# Designing a minibinder for Chitinophaga RpoE

The target is RpoE, the RNA polymerase sigma-24 subunit from Chitinophaga.

Target sequence: MARHSFDDEKYLQLFISGSEDAFDAIFKRYYEGLLQFAKVLLPYPTDEAEDIVAEMFCTLWHSRRQIAISTTLSAYLYVSVRNRVFDYYRKRKTIFNLSEDVLVETPGEDHQQPDRQLMYKDVTSQIQQLITQLPPQMQLVFKMHRYEGFSYDEIADLLNISVNSVKTHMFRALKILKTAYPILPIC

Starting minibinder: MISFFSLIFNFSPLLNVDFSEEEMDQAFDILDVKIEAYAKKNGSSDKKRLRRLFKKFFKAYKKLQ

Backbone model:
């Protein structure tokens, strides 16, 4: 279930040199994940999440020749969005209130095992369907760890929650997946 | 290949500095062929979402100019 590696280094260098196609590739790779991340950090109405992510990408392009990225591209992008969310809260003098117990929710009976499972080309497609049905915060933690390569400590820092909450998110996500497909490679 | 940011970055500063909703719709109509191709790839509801995203990105980009 490991994510196919996007060549971050190649596209980053092309982007810095001014390639619009490389920037569009980075946008396509990261936009939805960053949007979900912003939405988790903004539990109230969601229009602001799209504004924040759009502004981050536009600023990234505008300042491309002045950017020094010493971390991974994914870490840089997620920190950039988080900082803009914090600025949003600070300007509104709103208490940042992401709950430590984000794992208390479990998916309802909206899980489906449609007959079309037998028509899927491989088990990977079926696993992707299950992941999309996880509760939003659990899904985000799972994707940040498995698809973006963030450590539990990094996820905890980015979401401003405890490492134990991250571990609990991962444990429950893996349990759901293992229950549906007992032979899945866990970890 | 269809590039969403090519639409934004090459979309001419010939548009007025103070974009109204009508001016954004006119700009969107000019680029409609590329938006329709992108929407076909992403499903039937994406055109409305793409117009919203275009407005947000163009607003952000204009602010930097």
């Amino acid at each position: 279930m490991a994510r196919h590696s996007f060549d971050d280094e190649k596209y980053l260098q092309l982007f810095i040199s001014g390639s619009e196609d490389a920037f569009d590739a980075i946008f396509k790779r990261y936009y939805e994940g960053l949007l979900q991340f912003a939405k988790v950090l903004l539990p109230y109405p969601t229009d602001e999440a799209e504004d924040i992510v759009a502004e981050m990408f536009c600023t990234l392009w505008h300042s491309r020749r002045q950017i020094a990225i010493s971390t991974t591209l994914s870490a840089y992008l997620y920190v950039s969005v988080r900082n803009r969310v914090f600025d949003y809260y600070r300007k509104r003098k709103t208490i940042f209130n992401l709950s430590e117990d984000v794992l208390v929710e479990t998916p309802g009976e909206d899980h489906q095992q449609p007959d079309r499972q037998l028509m899927y080309k491989d088990v990977t497609s079926q696993i992707q369907q299950l992941i999309t049905q996880l509760p939003p915060q659990m899904q985000l933690v799972f994707k940040m760890h498995r698809y973006e390569g963030f450590s539990y400590d990094e996820i905890a820092d980015l979401l401003n929650i405890s490492v134990n909450s991250v571990k609990t998110h991962m444990f429950r996500a893996l349990k759901i997946l293992k229950t549906a497909y007992p032979i899945l490679p866990i970890c | 290949m269809i590039s969403f940011f090519s639409l934004i970055f090459n979309f001419s500063p010939l548009l007025n500095v103070d974009f109204s909703e009508e001016e954004m719709d006119q700009a969107f109509d000019i680029l409609d062929v590329k938006i329709e191709a992108y929407a076909k790839k992403n499903g039937s509801s994406d055109k409305k979402r793409l117009r919203r995203l275009f407005k947000k990105f163009f607003k952000a980009y204009k602010k930097l100019q």

Every structure and binding outcome here comes from computational prediction, and nothing has been measured.

1. What does F9V/R52Y/Y61F do to the starting binder? Result: predicted affinity is essentially unchanged. The replacements shrink a hydrophobic side chain in helix 1 and remove a positive charge and a hydroxyl from helix 3. Neither design docks convincingly, and the start remains the current lead.

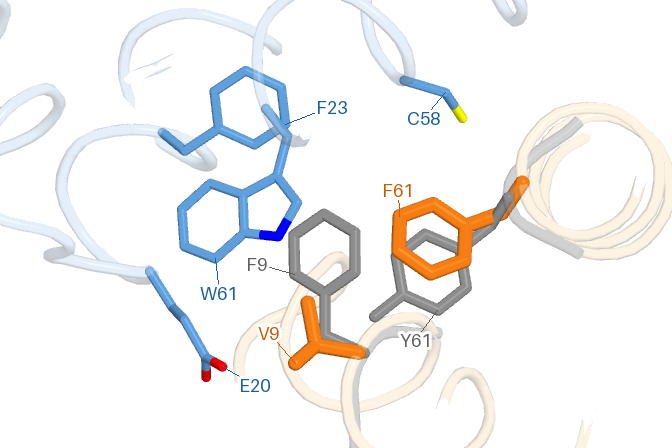
Binder replacements F9V and Y61F with target Glu20, Phe23, Cys58 and Trp61, showing old side chains in gray, new ones in orange and target residues in blue. These views use one predicted model apiece and draw its polar contacts as dashes; a bond that most other predictions lack is treated as absent in the text.

2. How does L53S, in the binder's helix 3, fare? Result: predicted binding is weaker. There is no reliable docked structure to explain why, though small, polar serine may offer too little nonpolar surface here.

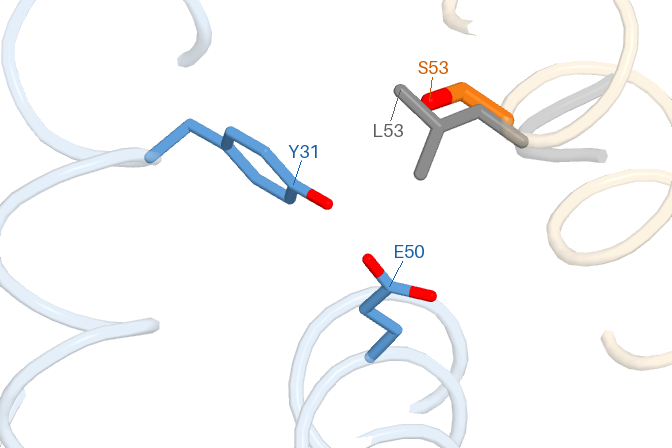
Binder replacement L53S with target Tyr31 and Glu50.

3. What happens with F5L/F57W? Result: the variant underperforms in silico. One binder phenylalanine, in helix 1, becomes aliphatic, while another, in helix 3, becomes a bulkier aromatic. The binder's placement stays uncertain, and neither replacement can be singled out.

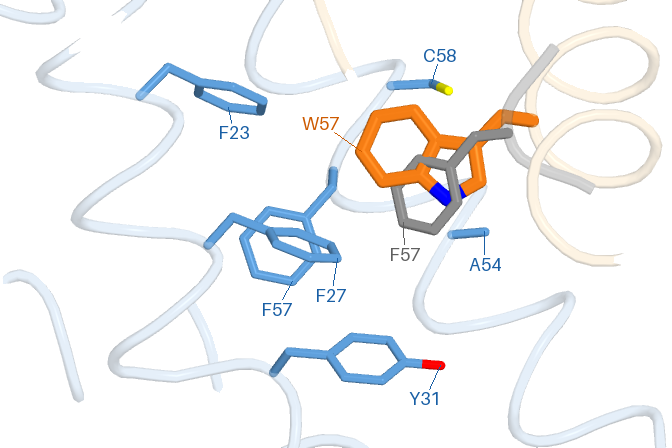
Binder replacement F57W with target Phe23, Phe27, Tyr31, Ala54, Phe57 and Cys58.

4. What about F5L/F19S? Result: predicted affinity holds about level. This model does place the binder, with its Leu5 against target Glu20, Phe23 and Trp61, while Ser19, in a binder loop, makes no lasting contact. Leucine suits that partly aromatic patch, but the pair is not carried forward.

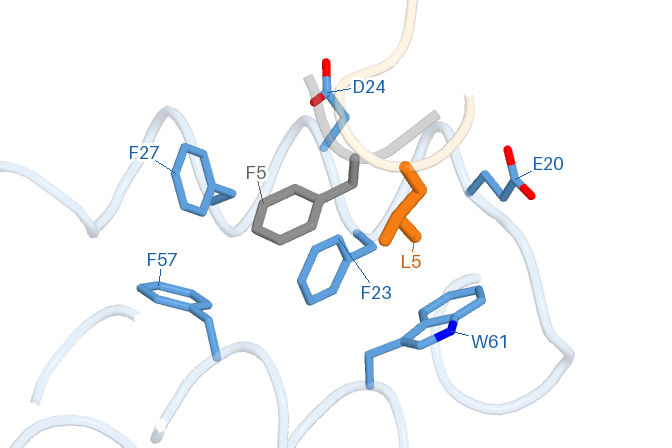
Binder replacement F5L with target Glu20, Phe23, Asp24, Phe27, Phe57 and Trp61.

5. What is the effect of F9L alone? Result: there is no clear predicted gain or loss. This helix 1 position loses its ring but stays hydrophobic, and the binder still lacks a well-defined binding mode.

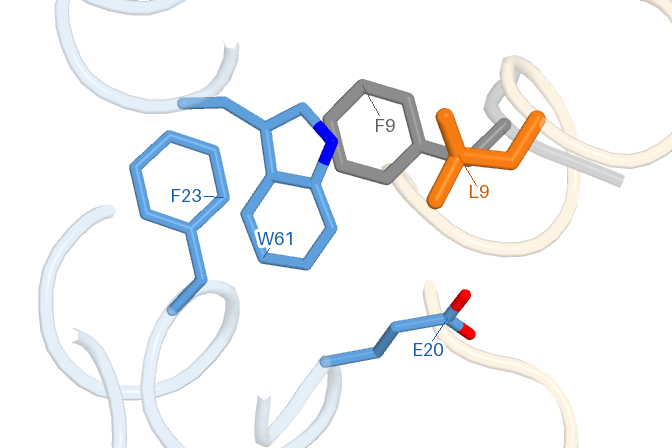
Binder replacement F9L with target Glu20, Phe23 and Trp61.

6. Does S3H/N10H/K56L make a difference? Result: predicted binding stays much the same. The binder acquires histidines in its opening loop and helix 1 and loses a positive charge in helix 3. Docking remains too uncertain to interpret.

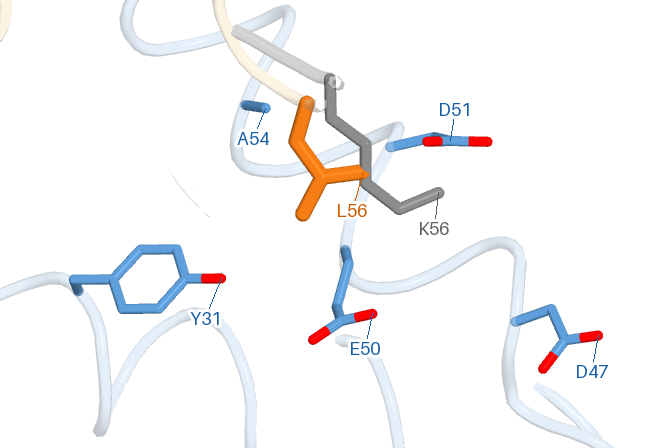
Binder replacement K56L with target Tyr31, Asp47, Glu50, Asp51 and Ala54.

7. How does L53F/K63L/L64A, all in helix 3, compare? Result: it roughly ties the current lead in silico. Binder Phe53 lies against target Phe27, Ala54 and Phe57, a natural nonpolar setting for a ring. Binder Ala64 meets target His62, and Leu63 has no persistent partner. Despite these contacts, the starting design stays.

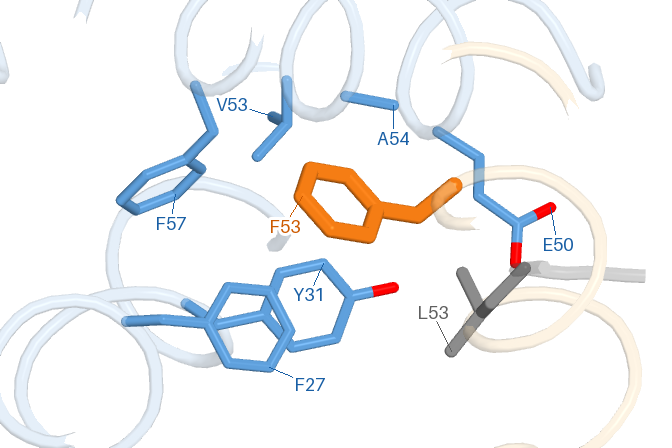
Binder replacement L53F with target Phe27, Tyr31, Glu50, Val53, Ala54 and Phe57.

8. What does L53I do? Result: predicted affinity rises. The previously unplaced binder now docks, with its Ile53 against target Tyr31. Isoleucine is the same size as leucine but branches closer to the backbone, so shape probably matters here as well as hydrophobicity. This variant becomes the current lead.

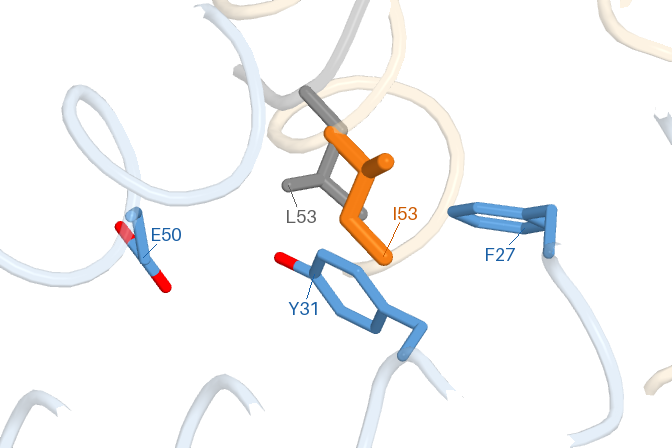
Binder replacement L53I with target Phe27, Tyr31 and Glu50.

9. What follows from I53A/K56M/A60R? Result: predicted affinity falls sharply, and the docking becomes unreliable. In the current lead, all three helix 3 residues touch the target: Ile53 meets Tyr31, Lys56 contacts Glu50 and forms a salt bridge with Asp51, and Ala60 nestles against Ala54, Glu55 and Cys58. Lost packing, a lost charge pair and crowding by arginine could each contribute. The set is dropped.

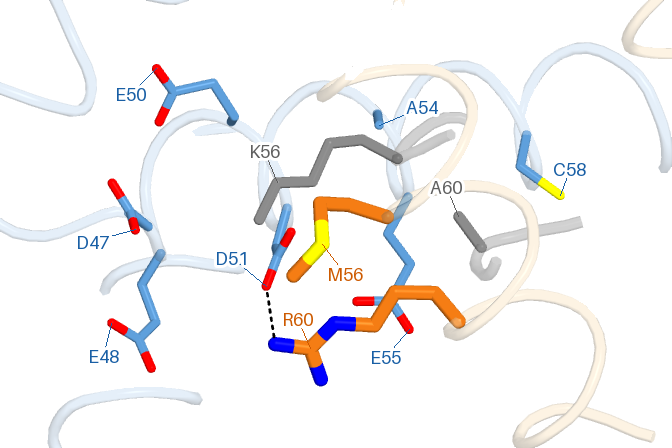
Binder replacements A60R and K56M with target Asp47, Glu48, Glu50, Asp51, Ala54, Glu55 and Cys58.

10. How does F5L/S44L/R49H perform? Result: it brings a large predicted gain. Binder Phe5 touched target Phe23, Asp24 and Phe27, whereas Leu5 touches Glu20, Phe23 and Trp61. In a binder loop, Leu44 reaches target Tyr31, where serine had no stable contact. In helix 3, Arg49's salt bridge to target Glu32 gives way to His49, which rests against target Leu35 and Glu50 and hydrogen-bonds to Lys39 and Glu50.

Elsewhere, binder Phe4 picks up target Phe23, and binder Tyr38 picks up Asp24 and Lys28. Binder Lys56 loses its packing with target Glu50, and binder Phe57 leaves Phe27 and Ala54. Better coverage of nonpolar surface and the new hydrogen bonds may explain the gain, but no one replacement can claim it, and F5L brought none in its earlier pairings. All three enter the current lead.

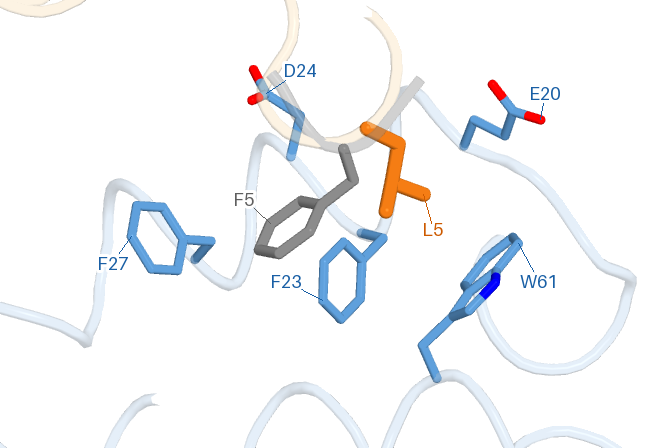
Binder replacement F5L with target Glu20, Phe23, Asp24, Phe27 and Trp61.

11. What comes of S45I/L50F? Result: predicted binding is much weaker, and the model no longer places the binder reliably. Its loop residue Ser45 only grazed target Glu32, while Leu50, in helix 3, sat against target Phe27 and Tyr31. A rigid ring may not fit that space, or isoleucine may sit poorly beside the acid. Neither is kept.

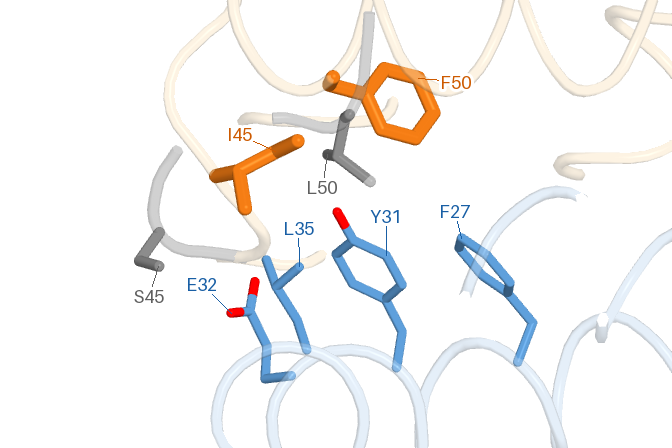
Binder replacements L50F and S45I with target Phe27, Tyr31, Glu32 and Leu35.

12. What does N10A/S12A, in helix 1, change? Result: predicted affinity decreases. Neither binder position engages the target consistently, whether polar or alanine, and binder Tyr61 even adds packing with target Cys58. The contacts do not explain the loss, and the current lead stands.

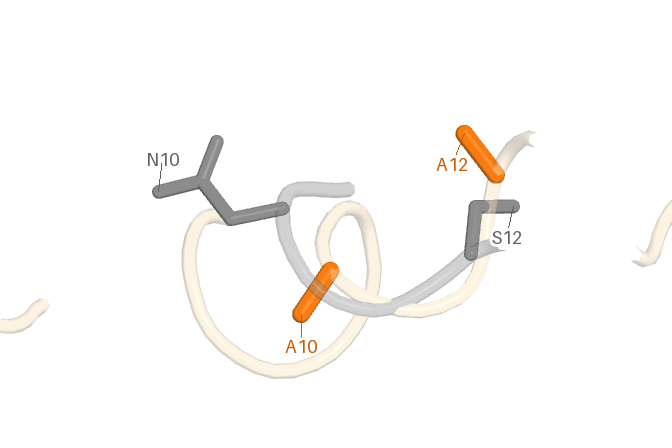
Binder replacements N10A and S12A, with no target residue near enough to draw.

13. Where does P13S/V17P/S45T land? Result: it outperforms the current lead in silico and takes its place. Binder positions 13 and 17 have no regular target contact before or after, and Thr45 brushes target Glu32 just as serine did. The contacts offer no explanation, although removing a proline from helix 1 and adding one to a loop might steady the binder's fold.

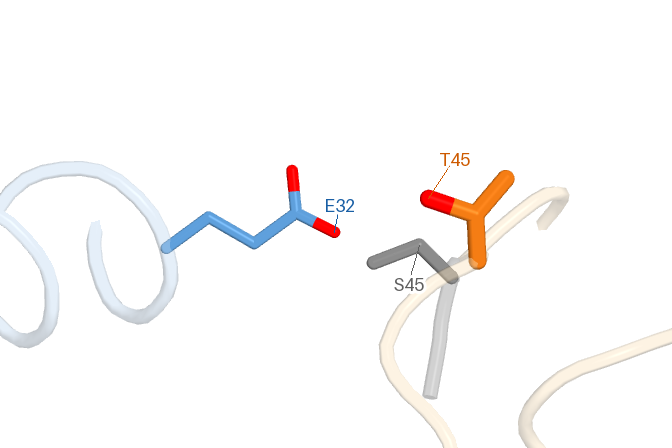
Binder replacement S45T with target Glu32.

14. What happens with F9M/L31V/Y61A? Result: the predicted loss is large. Binder Met9 lacks the contact that Phe9 made with target Glu20. Position 31, in the binder's helix 2, stays off the interface, and Ala61 skims target Cys58 as tyrosine did.

The binder also shifts. Its His49 gains a hydrogen bond to target Glu32, and its Lys56 and Phe57 regain Glu50 and Phe27, but Phe4 loses target Phe23, and Tyr38 loses Asp24 and Lys28. Trimming three bulky side chains may undermine the support for those contacts. The variant is set aside.

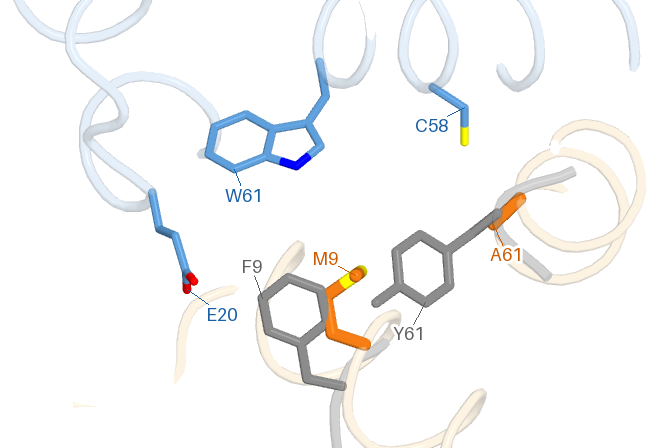
Binder replacements F9M and Y61A with target Glu20, Cys58 and Trp61.

15. How does I2M/Q26K fare? Result: predicted affinity increases, and both replacements are kept. Neither binder position, in the opening loop and helix 2 respectively, holds a target contact before or after, and binder Arg52 loses its salt bridge to target Glu50. Extra positive charge might suit this acidic target face, but the contacts leave the gain unexplained.

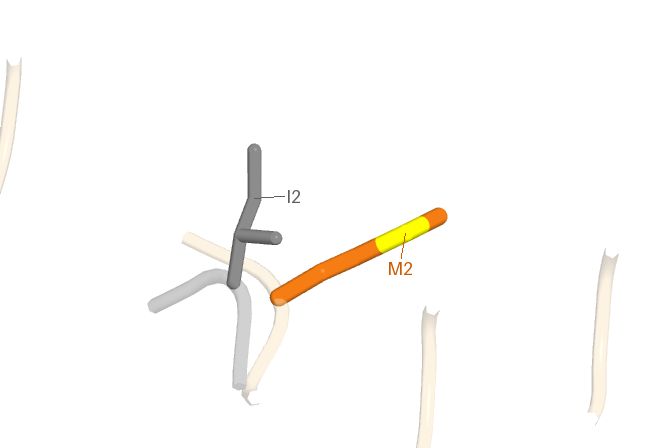
Binder replacement I2M, with no target residue near enough to draw.

That variant is the best overall, with a confidently modelled interface and much stronger predicted binding than the start. It carries I2M/F5L/P13S/V17P/Q26K/S44L/S45T/R49H/L53I.

Final minibinder: MMSFLSLIFNFSSLLNPDFSEEEMDKAFDILDVKIEAYAKKNGLTDKKHLRRIFKKFFKAYKKLQ

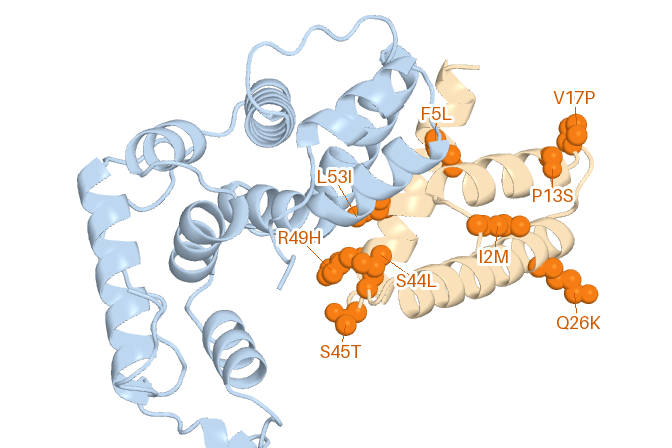
The whole final complex, with the target in pale blue, the binder in pale orange and side chains that differ from the start as orange spheres.

So what does RpoE want? The predictions favor hydrophobic side chains over its aromatic patch. Binder Phe4, Leu5 and Phe57 gather around target Phe23, with Leu5 also reaching Trp61. Binder Leu50 and Ile53 cover target Phe27 and Tyr31, and Leu44 joins them at Tyr31. Isoleucine at 53 is the only gain traced to a single replacement. At the edges, binder Phe9 meets target Glu20, small Ala60 meets Cys58, and Leu64 meets His62.

Around that core, the models favor positive charges facing the target's acids: binder Arg52 pairs with Asp47 and Asp51, and Lys56 with Glu55. Hydrogen bonds complete the rim, from binder His49 to target Lys39 and Glu50, from Tyr38 to Asp24, and from Asn42 to Lys28.

The predictions disfavor serine at binder position 53. They also argue against three combinations that fared especially badly, though no individual culprit is known: I53A/K56M/A60R, which alters packing and charge along helix 3; S45I/L50F, which adds bulk near target Tyr31 and Glu32; and F9M/L31V/Y61A, which pares back large side chains.